# Shaping a nanobody against Q54MT0

The site on the target, UniProt protein Q54MT0, is a patch of strands and loops where charged, polar and hydrophobic groups lie close together. A binder has to cover the greasy parts while replacing the hydrogen bonds that buried polar groups would otherwise make with water.

Target sequence: MRPISLRLHERPITQVLFNREGDLLFVAAKDKLVSLWYTTNGERIGSYQCGGVVYSIDVSQDSKYLITASADAKARVWDVSSGRQLDSTDFEVSARSIEFSQGDKQILVVTDQVMGCQAKIHVFDFDKDEVRKLNKSYTLPSPQCKITQATWGPLNKTIFASCEDGAVRIYCTEKRELIKTILDHNKLVTRIEWTKHRIMFMTCSKDGTAKLYDTKTLKLLRTFDTGRPINAAGISPLKPHVILGGGQSAESVTTTKVDASQFKVRFFHIVYGEELGGLIGHIGPVHSICFTPDGKTFATGGEEGLVQVNHLDESYFEFDDDLVYNPPVQH

Starting nanobody (VHH): QVQLVESGGGLVQPGGSLRLSCAASGFTFSKYAMTWVRQAPGKGPEWIAIIFSGGSTMYDDSTKGRFTISRDNAKNTLYLQMTSLKPEDTALYYCAKESWIYDSSGQYEFDYRGPGTQVTVSS

Structure prediction before any mutation:
């Protein structure tokens, strides 16, 4: 099955995201745009223009609201179907990460660390029925390092922050204080990705590894070592598979020859840790990966501005399971 | 050159119906999403419906259930069937090639070329 290629953006993709139904694909990029696409055929629906690089996006469970975090120091709320901006709030510095709570009652925003300003984790109440959608609630104590992402833990009882120093920091939302630091990576943690029902989570790092944890005990279950920086993971909701993507940026590599295989997305079995295969298509580092909730489609976004939409066929669901789960034992 | 010519507007009473047409030329019509946009006096343009090259549709909430967008790729023609018309639907209606960009100033940007067709709903 050949992927559908989306070539609107000419700047690095920062995030790809499906809605809950899986029929809509949102793409954020450094060209200040979020583009909206129909998943099945890759047809462009529209765009949302911000005043700066869009670092992070999320969509509400009912698919009615898009939220954006951008370099112009704003978080914005958009009406998905009309494209209208419904609300915004200002920060002192760039907004780097944004996410709805489970149930869409709150919004989590991370702001950047620059000279004279520490990174902050902000929580807003989201009031979908009011004119003013974003209402300040609280701020968490600063970890005093750059934060790449913050995400809600199970039942919104915790907030997990991935940090530039290689730590994952976990906050209690009730006490509003840091309760755990996991320092298992030796370079920047780029992403935290949840399994279905949030019973496990995966960390990705520039140290070339992804690490899988039990959410309840925080026990490290498995390390995936790809040998190259990992920027993103997509965890299948149907199969015990993860897709890892990344690669070294051109600024840190001075070779005259770029092998496209270094940017392939790689499939791993979560339980056995074995590599199942890979897909070549990107010519630069992969920055974001997302599955549809039904697990039949995934999207990838790269440094070169390419987005690929992959509709998985029967061979993915049959072949990989027989190879790993139920290997041919006969003969 | 891209040309879009809208027609089918007129004066209608509340609760009435109209069918708008948009004749397209100068591009491969069947390969593009097409949009109906309206602009009331003193307001910015508003998209109201999109139809994709494959026939899937998307509607603004204000017109969902009352308006139906369709296309005939053999005739290079886009249609808007409007029913249950209200005075608030009074506007100049345009068709646009492709989708919208909604900018941070609160304005839509559309690629429309035609004069539009006036729809007036009055009691």
């Amino acid at each position: 099955m050949r992927p559908i290629s989306l070539r609107l953006h000419e700047r690095p993709i920062t995030q790809v995201l499906f809605n809950r139904e899986g029929d809509l694909l949102f793409v954020a990029a450094k060209d200040k745009l979020v583009s909206l696409w129909y998943t099945t055929n890759g047809e462009r629906i529209g765009s949302y223009q911000c005043g700066g690089v869009v670092y992070s996006i999320d969509v509400s469970q009912d698919s009615k609201y898009l939220i954006t975090a951008s370099a112009d120091a704003k978080a914005r709320v958009w009406d998905v179907s009309s494209g209208r901006q419904l609300d915004s709030t200002d920060f002192e510095v760039s907004a780097r990460s944004i996410e709805f709570s489970q149930g869409d009652k709150q919004i989590l925003v991370v702001t950047d660390q620059v000279m004279g300003c520490q990174a902050k984790i902000h929580v807003f109440d989201f009031d979908k029925d009011e004119v003013r959608k974003l209402n300040k609630s609280y701020t968490l104590p600063s970890p005093q390092c750059k934060i790449t992402q913050a995400t809600w833990g199970p039942l919104n009882k915790t907030i997990f922050a991935s940090c530039e120093d290689g730590a994952v920091r976990i906050y209690c939302t009730e006490k509003r204080e840091l309760i755990k630091t996991i320092l298992d990576h030796n370079k920047l943690v780029t992403r935290i990705e949840w399994t279905k029902h949030r019973i496990m989570f995966m960390t990705c790092s520039k140290d070339g590894t992804a690490k899988l944890y039990d959410t309840k005990t925080l026990k490290l279950l498995r390390t995936f070592d790809t040998g190259r920086p990992i920027n993103a993971a997509g965890i299948s909701p149907l199969k015990p598979h993860v897709i890892l993507g990344g690669g070294q940026s051109a600024e840190s590599v001075t070779t005259t020859k770029v092998d496209a295989s270094q940017f392939k997305v790689r499939f791993f079995h979560i339980v056995y840790g074995e590599e199942l295969g890979g897909l070549i298509g990107h010519i630069g580092p992969v920055h974001s990966i997302c599955f549809t909730p039904d697990g039949k489609t995934f999207a990838t976004g790269g440094e070169e501005g390419l987005v690929q939409v992959n509709h998985l066929d029967e061979s993915y669901f049959e072949f990989d399971d027989d190879l790993v789960y139920n290997p041919p034992v006969q003969h | 050159q891209v040309q879009l010519v809208e027609s089918g507007g007129g004066l209608v009473q509340p609760g009435g119906s109209l069918r708008l047409s948009c004749a397209a030329s100068g591009f491969t019509f069947s390969k593009y999403a097409m949009t109906w946009v309206r602009q009331a006096p003193g307001k910015g343009p508003e998209w109201i419906a999109i139809i994709f090259s494959g026939g899937s549709t998307m509607y603004d909430d204000s017109t969902k259930g009352r308006f139906t967008i369709s296309r005939d790729n053999a005739k290079n023609t886009l249609y808007l069937q409007m029913t249950s018309l209200k005075p608030e639907d009074t506007a100049l209606y345009y068709c646009a090639k492709e989708s919208w960009i909604y900018d941070s100033s609160g304005q839509y940007e559309f690629d429309y070329r035609g004069p539009g067709t006036q729809v007036t709903v009055s009691s």

All structures are computed, and each change in binding comes from a model's assessment of the interface rather than from measurement. Each mutant is built on and compared with the template, meaning the best design so far. Numbering runs sequentially along each chain and follows no antibody scheme.

## The CDR3 loop

The first mutant combines S99T, S104P and E109T in CDR3. The starting design has no reliable docking position, so the old residues have no assignable contacts. Carrying these edits, the binder is predicted to bind as poorly as the template. It too lacks a dependable pose, and the edits are dropped.

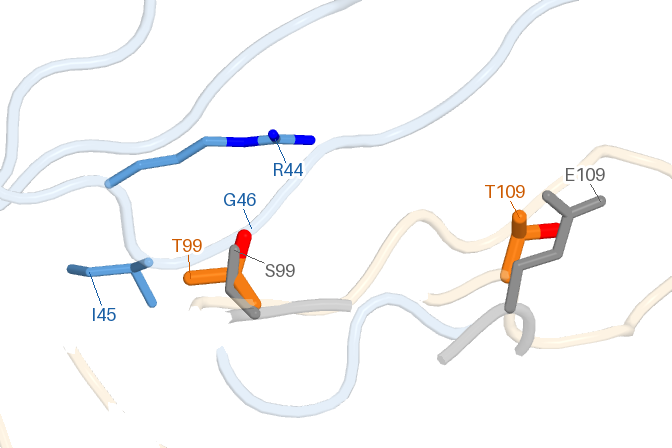
S99T and E109T near target Arg44, Ile45 and Gly46, with old side chains gray, new ones orange and target residues blue. The close-ups each come from a single predicted structure, whose polar contacts are dashed; the text follows the consensus of the predictions, so the two can differ.

The next mutant pairs S99T with D103N, again replacing residues with no known partners. Predicted binding by this variant resembles that of the template. Its placement remains uncertain, and the starting design stays.

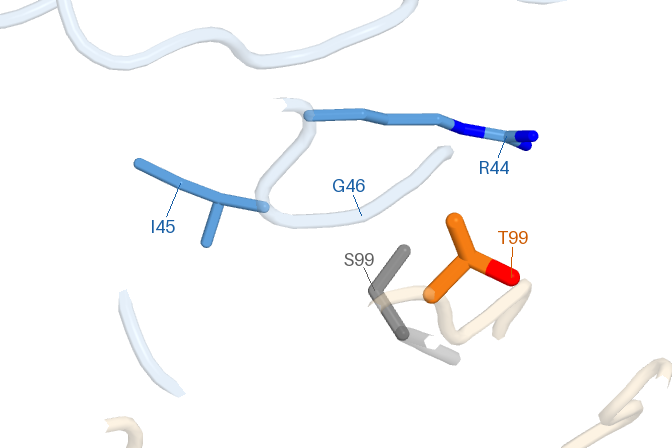
S99T beside target Arg44, Ile45 and Gly46.

D103N is then made alone, exchanging the carboxylate of binder Asp103 for an amide. The prediction classes this mutant as strongly affinity-enhancing, and it becomes the template. A defined pose appears, in which Asn103 only grazes target Gln49. So light a contact suggests that losing the negative charge matters more than any new bond. The contacts do not explain why adding S99T cancels the benefit in the previous mutant.

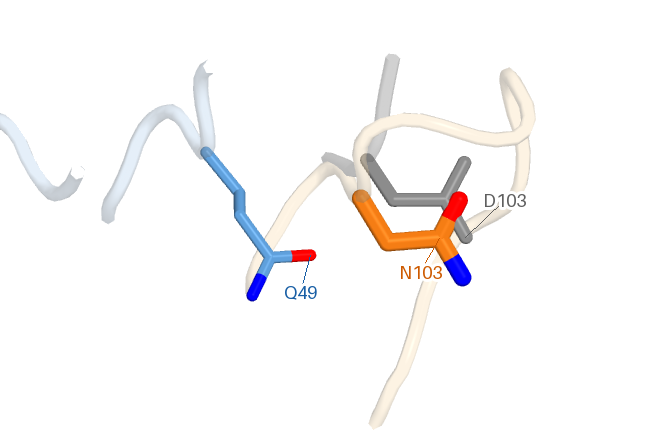
D103N beside target Gln49.

N103D restores the acid near target Gln49, while Y112W enlarges a CDR3 residue with no lasting target contact. Carrying both, the binder is predicted to bind far worse than the template. The defined pose disappears. This fits a penalty for charge at binder position 103, although Trp112 may contribute.

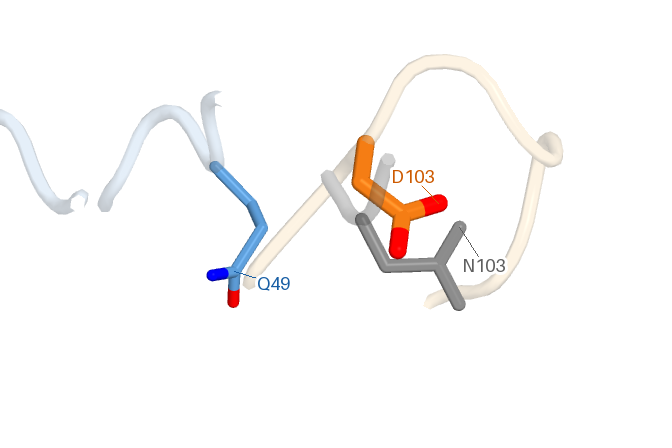
N103D beside target Gln49.

## CDR1, CDR2 and the patch around target Glu43

A33N, G54S and Y108N alter all three CDRs. Binder Ala33 and Gly54 brush target Glu43, and Tyr108 hydrogen-bonds to the backbone of target Ser82. Modelled binding by this variant trails that of the template by a wide margin. The nanobody docks differently: Asn33 bonds to the backbone of target Glu275, Ser54 to target Glu274, and Asn108 to target Ser315, against which it also rests. These contacts apparently do not make up for the old interface, but no single edit can be blamed.

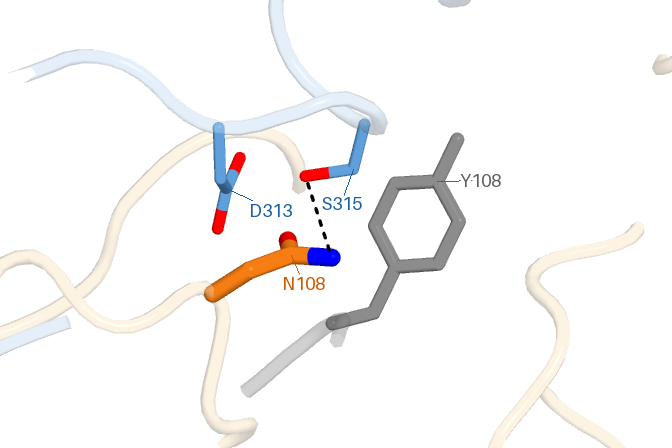
Y108N near target Asp313 and Ser315, with the old binder superimposed on the new pose.

F52R and S104L come next. Binder Phe52 lies against target Tyr38, Glu43 and Ile45, and the backbone of Ser104 bonds to target Gln49. This mutant is computed to be affinity-reducing, so the template still carries only D103N.

Arg52 forms a salt bridge with target Glu43 but leaves Ile45. Leu104 keeps the backbone bond and covers target Gln49, Cys50 and Gly51. Binder Glu98 gains a salt bridge to target Arg44, while binder Ser99 and Trp100 lose their backbone bonds to it. The lost bonds and hydrophobic cover plausibly outweigh the new charge pairs.

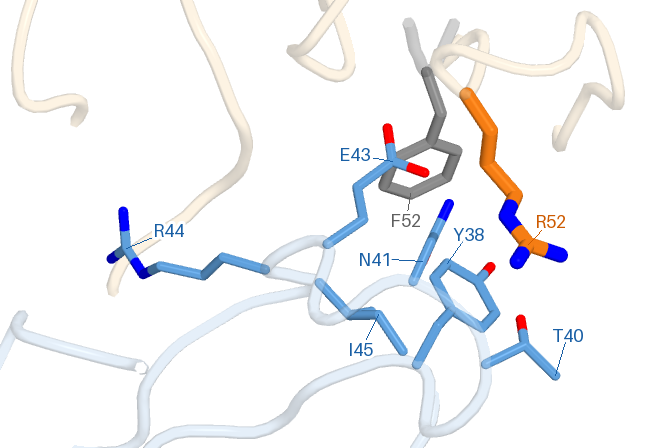
F52R among target Tyr38, Thr40, Asn41, Glu43, Arg44 and Ile45.

## CDR3 along the target strand and the Ser82 loop

Another mutant combines I101T, S104P and E109T. Binder Ile101 rests on target Ser47, Ser104 makes its backbone bond to target Gln49, and Glu109 has no regular partner. Carrying these edits, the binder is expected to bind better than the template, and all three are kept.

Thr101 still meets target Ser47, and Thr109 stays free. Pro104, lacking a backbone NH, gives up the hydrogen bond and sits against target Gln49 and Cys50. Binder Trp47 and Trp100 gain bonds to the backbones of target Ser82 and Ile45, respectively, and Tyr108 settles against target Ser82. Proline may stiffen the loop in a useful shape, though its effect is not isolated.

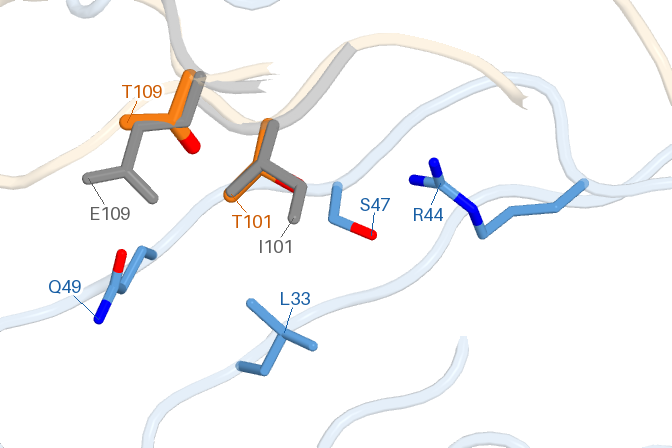
I101T and E109T with target Leu33, Arg44, Ser47 and Gln49.

Y108D replaces the binder tyrosine that bonds to the target Ser82 backbone and leans on Ser82 and Arg84. Predicted binding by this variant falls far behind that of the template. No trustworthy pose remains, which could reflect the missing ring or the added charge.

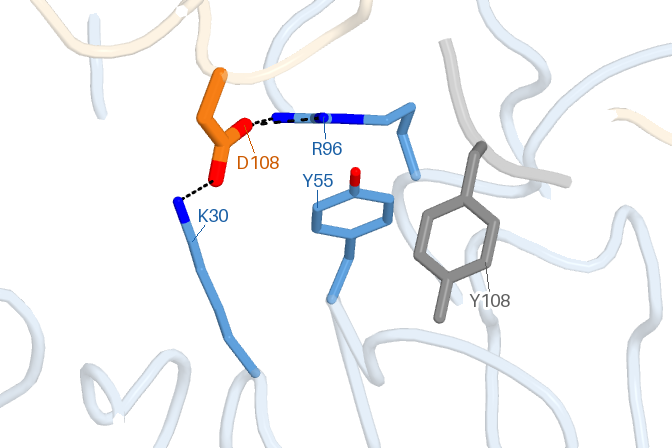
Y108D with target Lys30, Tyr55 and Arg96, the old binder overlaid on the new pose.

Y108S puts a small, neutral side chain in place of the same tyrosine. It is classed as strongly affinity-reducing in the prediction. The pose again becomes uncertain, so charge alone cannot explain the aspartate result. The ring's reach and packing surface probably matter, which also fits the earlier mutant containing Asn108.

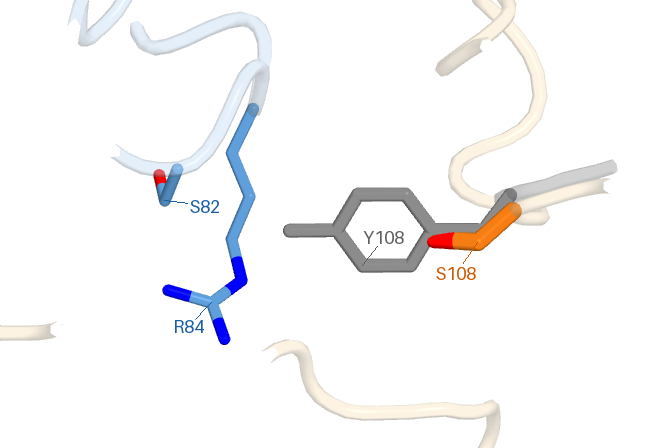
Y108S beside target Ser82 and Arg84.

S99T is now made alone. Binder Ser99 bonds through its backbone to target Arg44 and also bonds to the backbone of target Ile45. Carrying S99T, the binder is predicted to bind better than the template and replaces it. Thr99 keeps both bonds, adds another to target Arg44 and presses against Ile45. Its extra methyl group likely supplies packing while the hydroxyl stays available. The same edit brings no gain in the earliest mutants, so its value seems to depend on the surrounding loop.

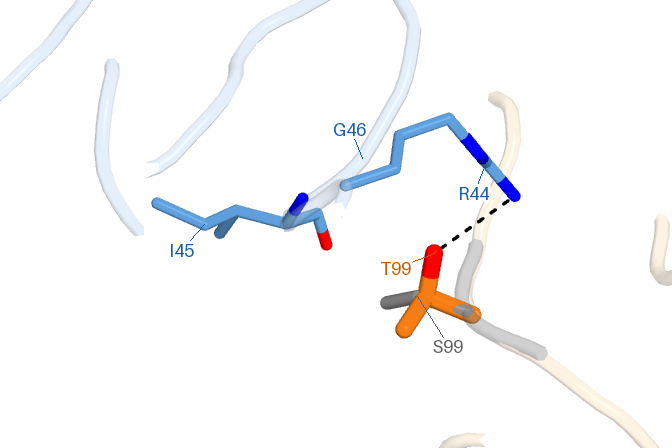
S99T with target Arg44, Ile45 and Gly46.

## Binder Ile50 and the flanks of CDR3

I50T changes a CDR2 residue that just reaches target Ile45, and T99V removes the hydroxyl from the threonine bonded to target Arg44 and Ile45. Computed binding by this variant probably trails that of the template, which stays. Thr50 loses contact. Val99 lies against target Arg44, Ile45 and Gly46 without hydrogen bonds, and binder Trp47 and Trp100 also lose bonds, though Asp60 gains a salt bridge to target Arg84. The missing hydroxyl is a plausible cause, but I50T may share responsibility.

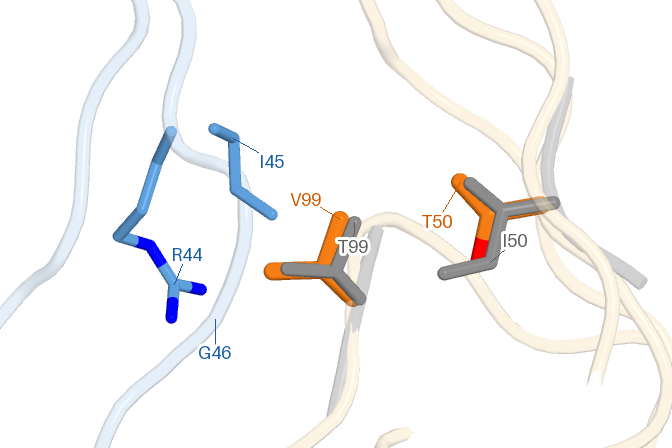
T99V and I50T near target Arg44, Ile45 and Gly46.

I50T is next paired with D111Y, which replaces a CDR3 aspartate that makes no persistent target contact. The predicted classification is strongly affinity-reducing. The binder cannot be placed reliably, so contacts offer no explanation.

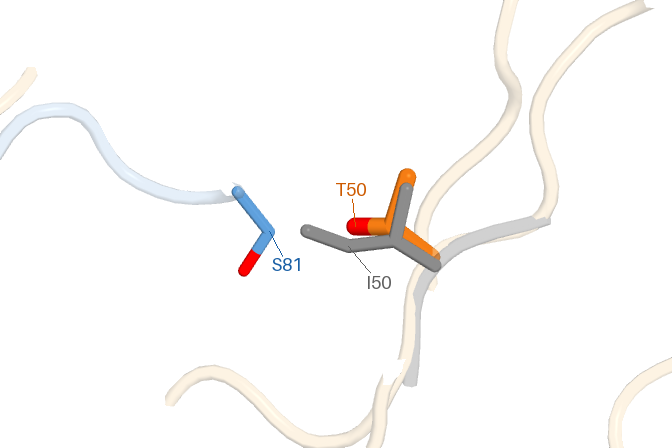
I50T with target Ser81, the old binder superimposed on the new pose.

I50T then joins T63V and T101I. Framework Thr63 has no stable target partner, and binder Thr101 rests on target Ser47. Carrying these edits, the binder is expected to bind worse than the template. Ile101 keeps the Ser47 contact, while Thr50 and Val63 make none that lasts. Despite some gains elsewhere, binder Trp47 loses its bond to target Ser82, Thr99 its added bond to target Arg44, and Trp100 its packing against target Ile45.

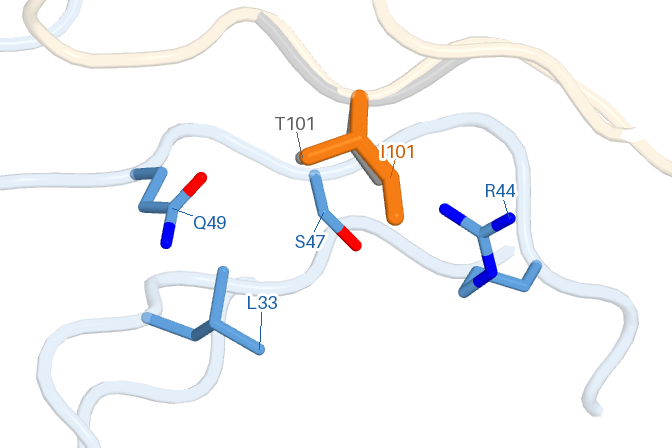
T101I with target Leu33, Arg44, Ser47 and Gln49.

A related mutant combines I50T and T101I, at the contacts with target Ile45 and Ser47, with D111E at the unengaged aspartate. Its predicted binding resembles that of the template, which is retained. Glu111 stays free, and the same contacts are lost as in the previous mutant, so those losses alone cannot explain that decline. The difference may lie in keeping Thr63, in Glu111, or in a salt bridge gained between binder Asp60 and target Arg84.

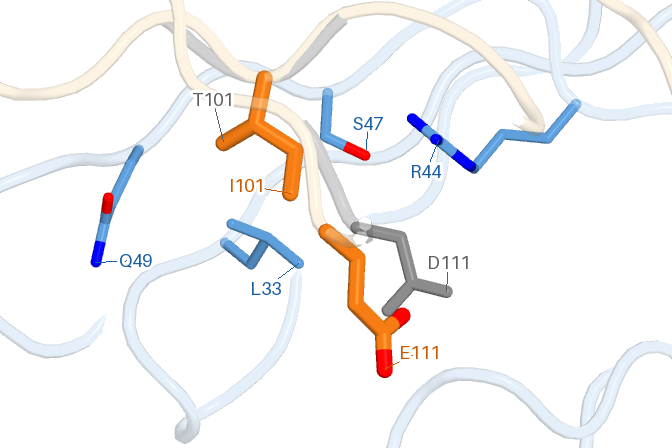
T101I and D111E with target Leu33, Arg44, Ser47 and Gln49.

## The whole interface

The best design carries S99T, I101T, D103N, S104P and E109T. It has a confidently modelled interface and is predicted to bind far better than the start.

Final sequence: QVQLVESGGGLVQPGGSLRLSCAASGFTFSKYAMTWVRQAPGKGPEWIAIIFSGGSTMYDDSTKGRFTISRDNAKNTLYLQMTSLKPEDTALYYCAKETWTYNPSGQYTFDYRGPGTQVTVSS

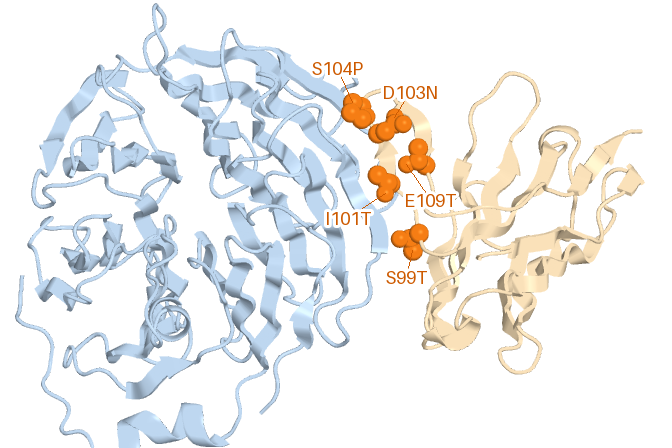
The final complex, with the target pale blue, the binder pale orange and side chains changed from the start as orange spheres.

The predictions favor a CDR3 that pairs with the target strand. Binder Trp100 and Tyr102 make backbone-to-backbone bonds with target Ser47, and Tyr102 also with Gln49. Trp100 covers target Ile45 to Tyr48, Ser82 and Gly83, while Tyr102 covers target Trp78 and Gly83 to Gln85. In CDR2, Phe52 and Met58 shield target Ile45, and Ser53 bonds to target Glu43. Of these binder residues, only Phe52 is tested by an edit.

Around this core, the predictions favor a neutral amide at binder position 103, tyrosine at 108, and threonine at 99 once Thr101, Pro104 and Thr109 are present as a set. They disfavor aspartate at 103 and small polar side chains at 108. Less certainly, they disfavor removing the hydroxyl at 99 or trading the aromatic ring at 52 for a salt bridge.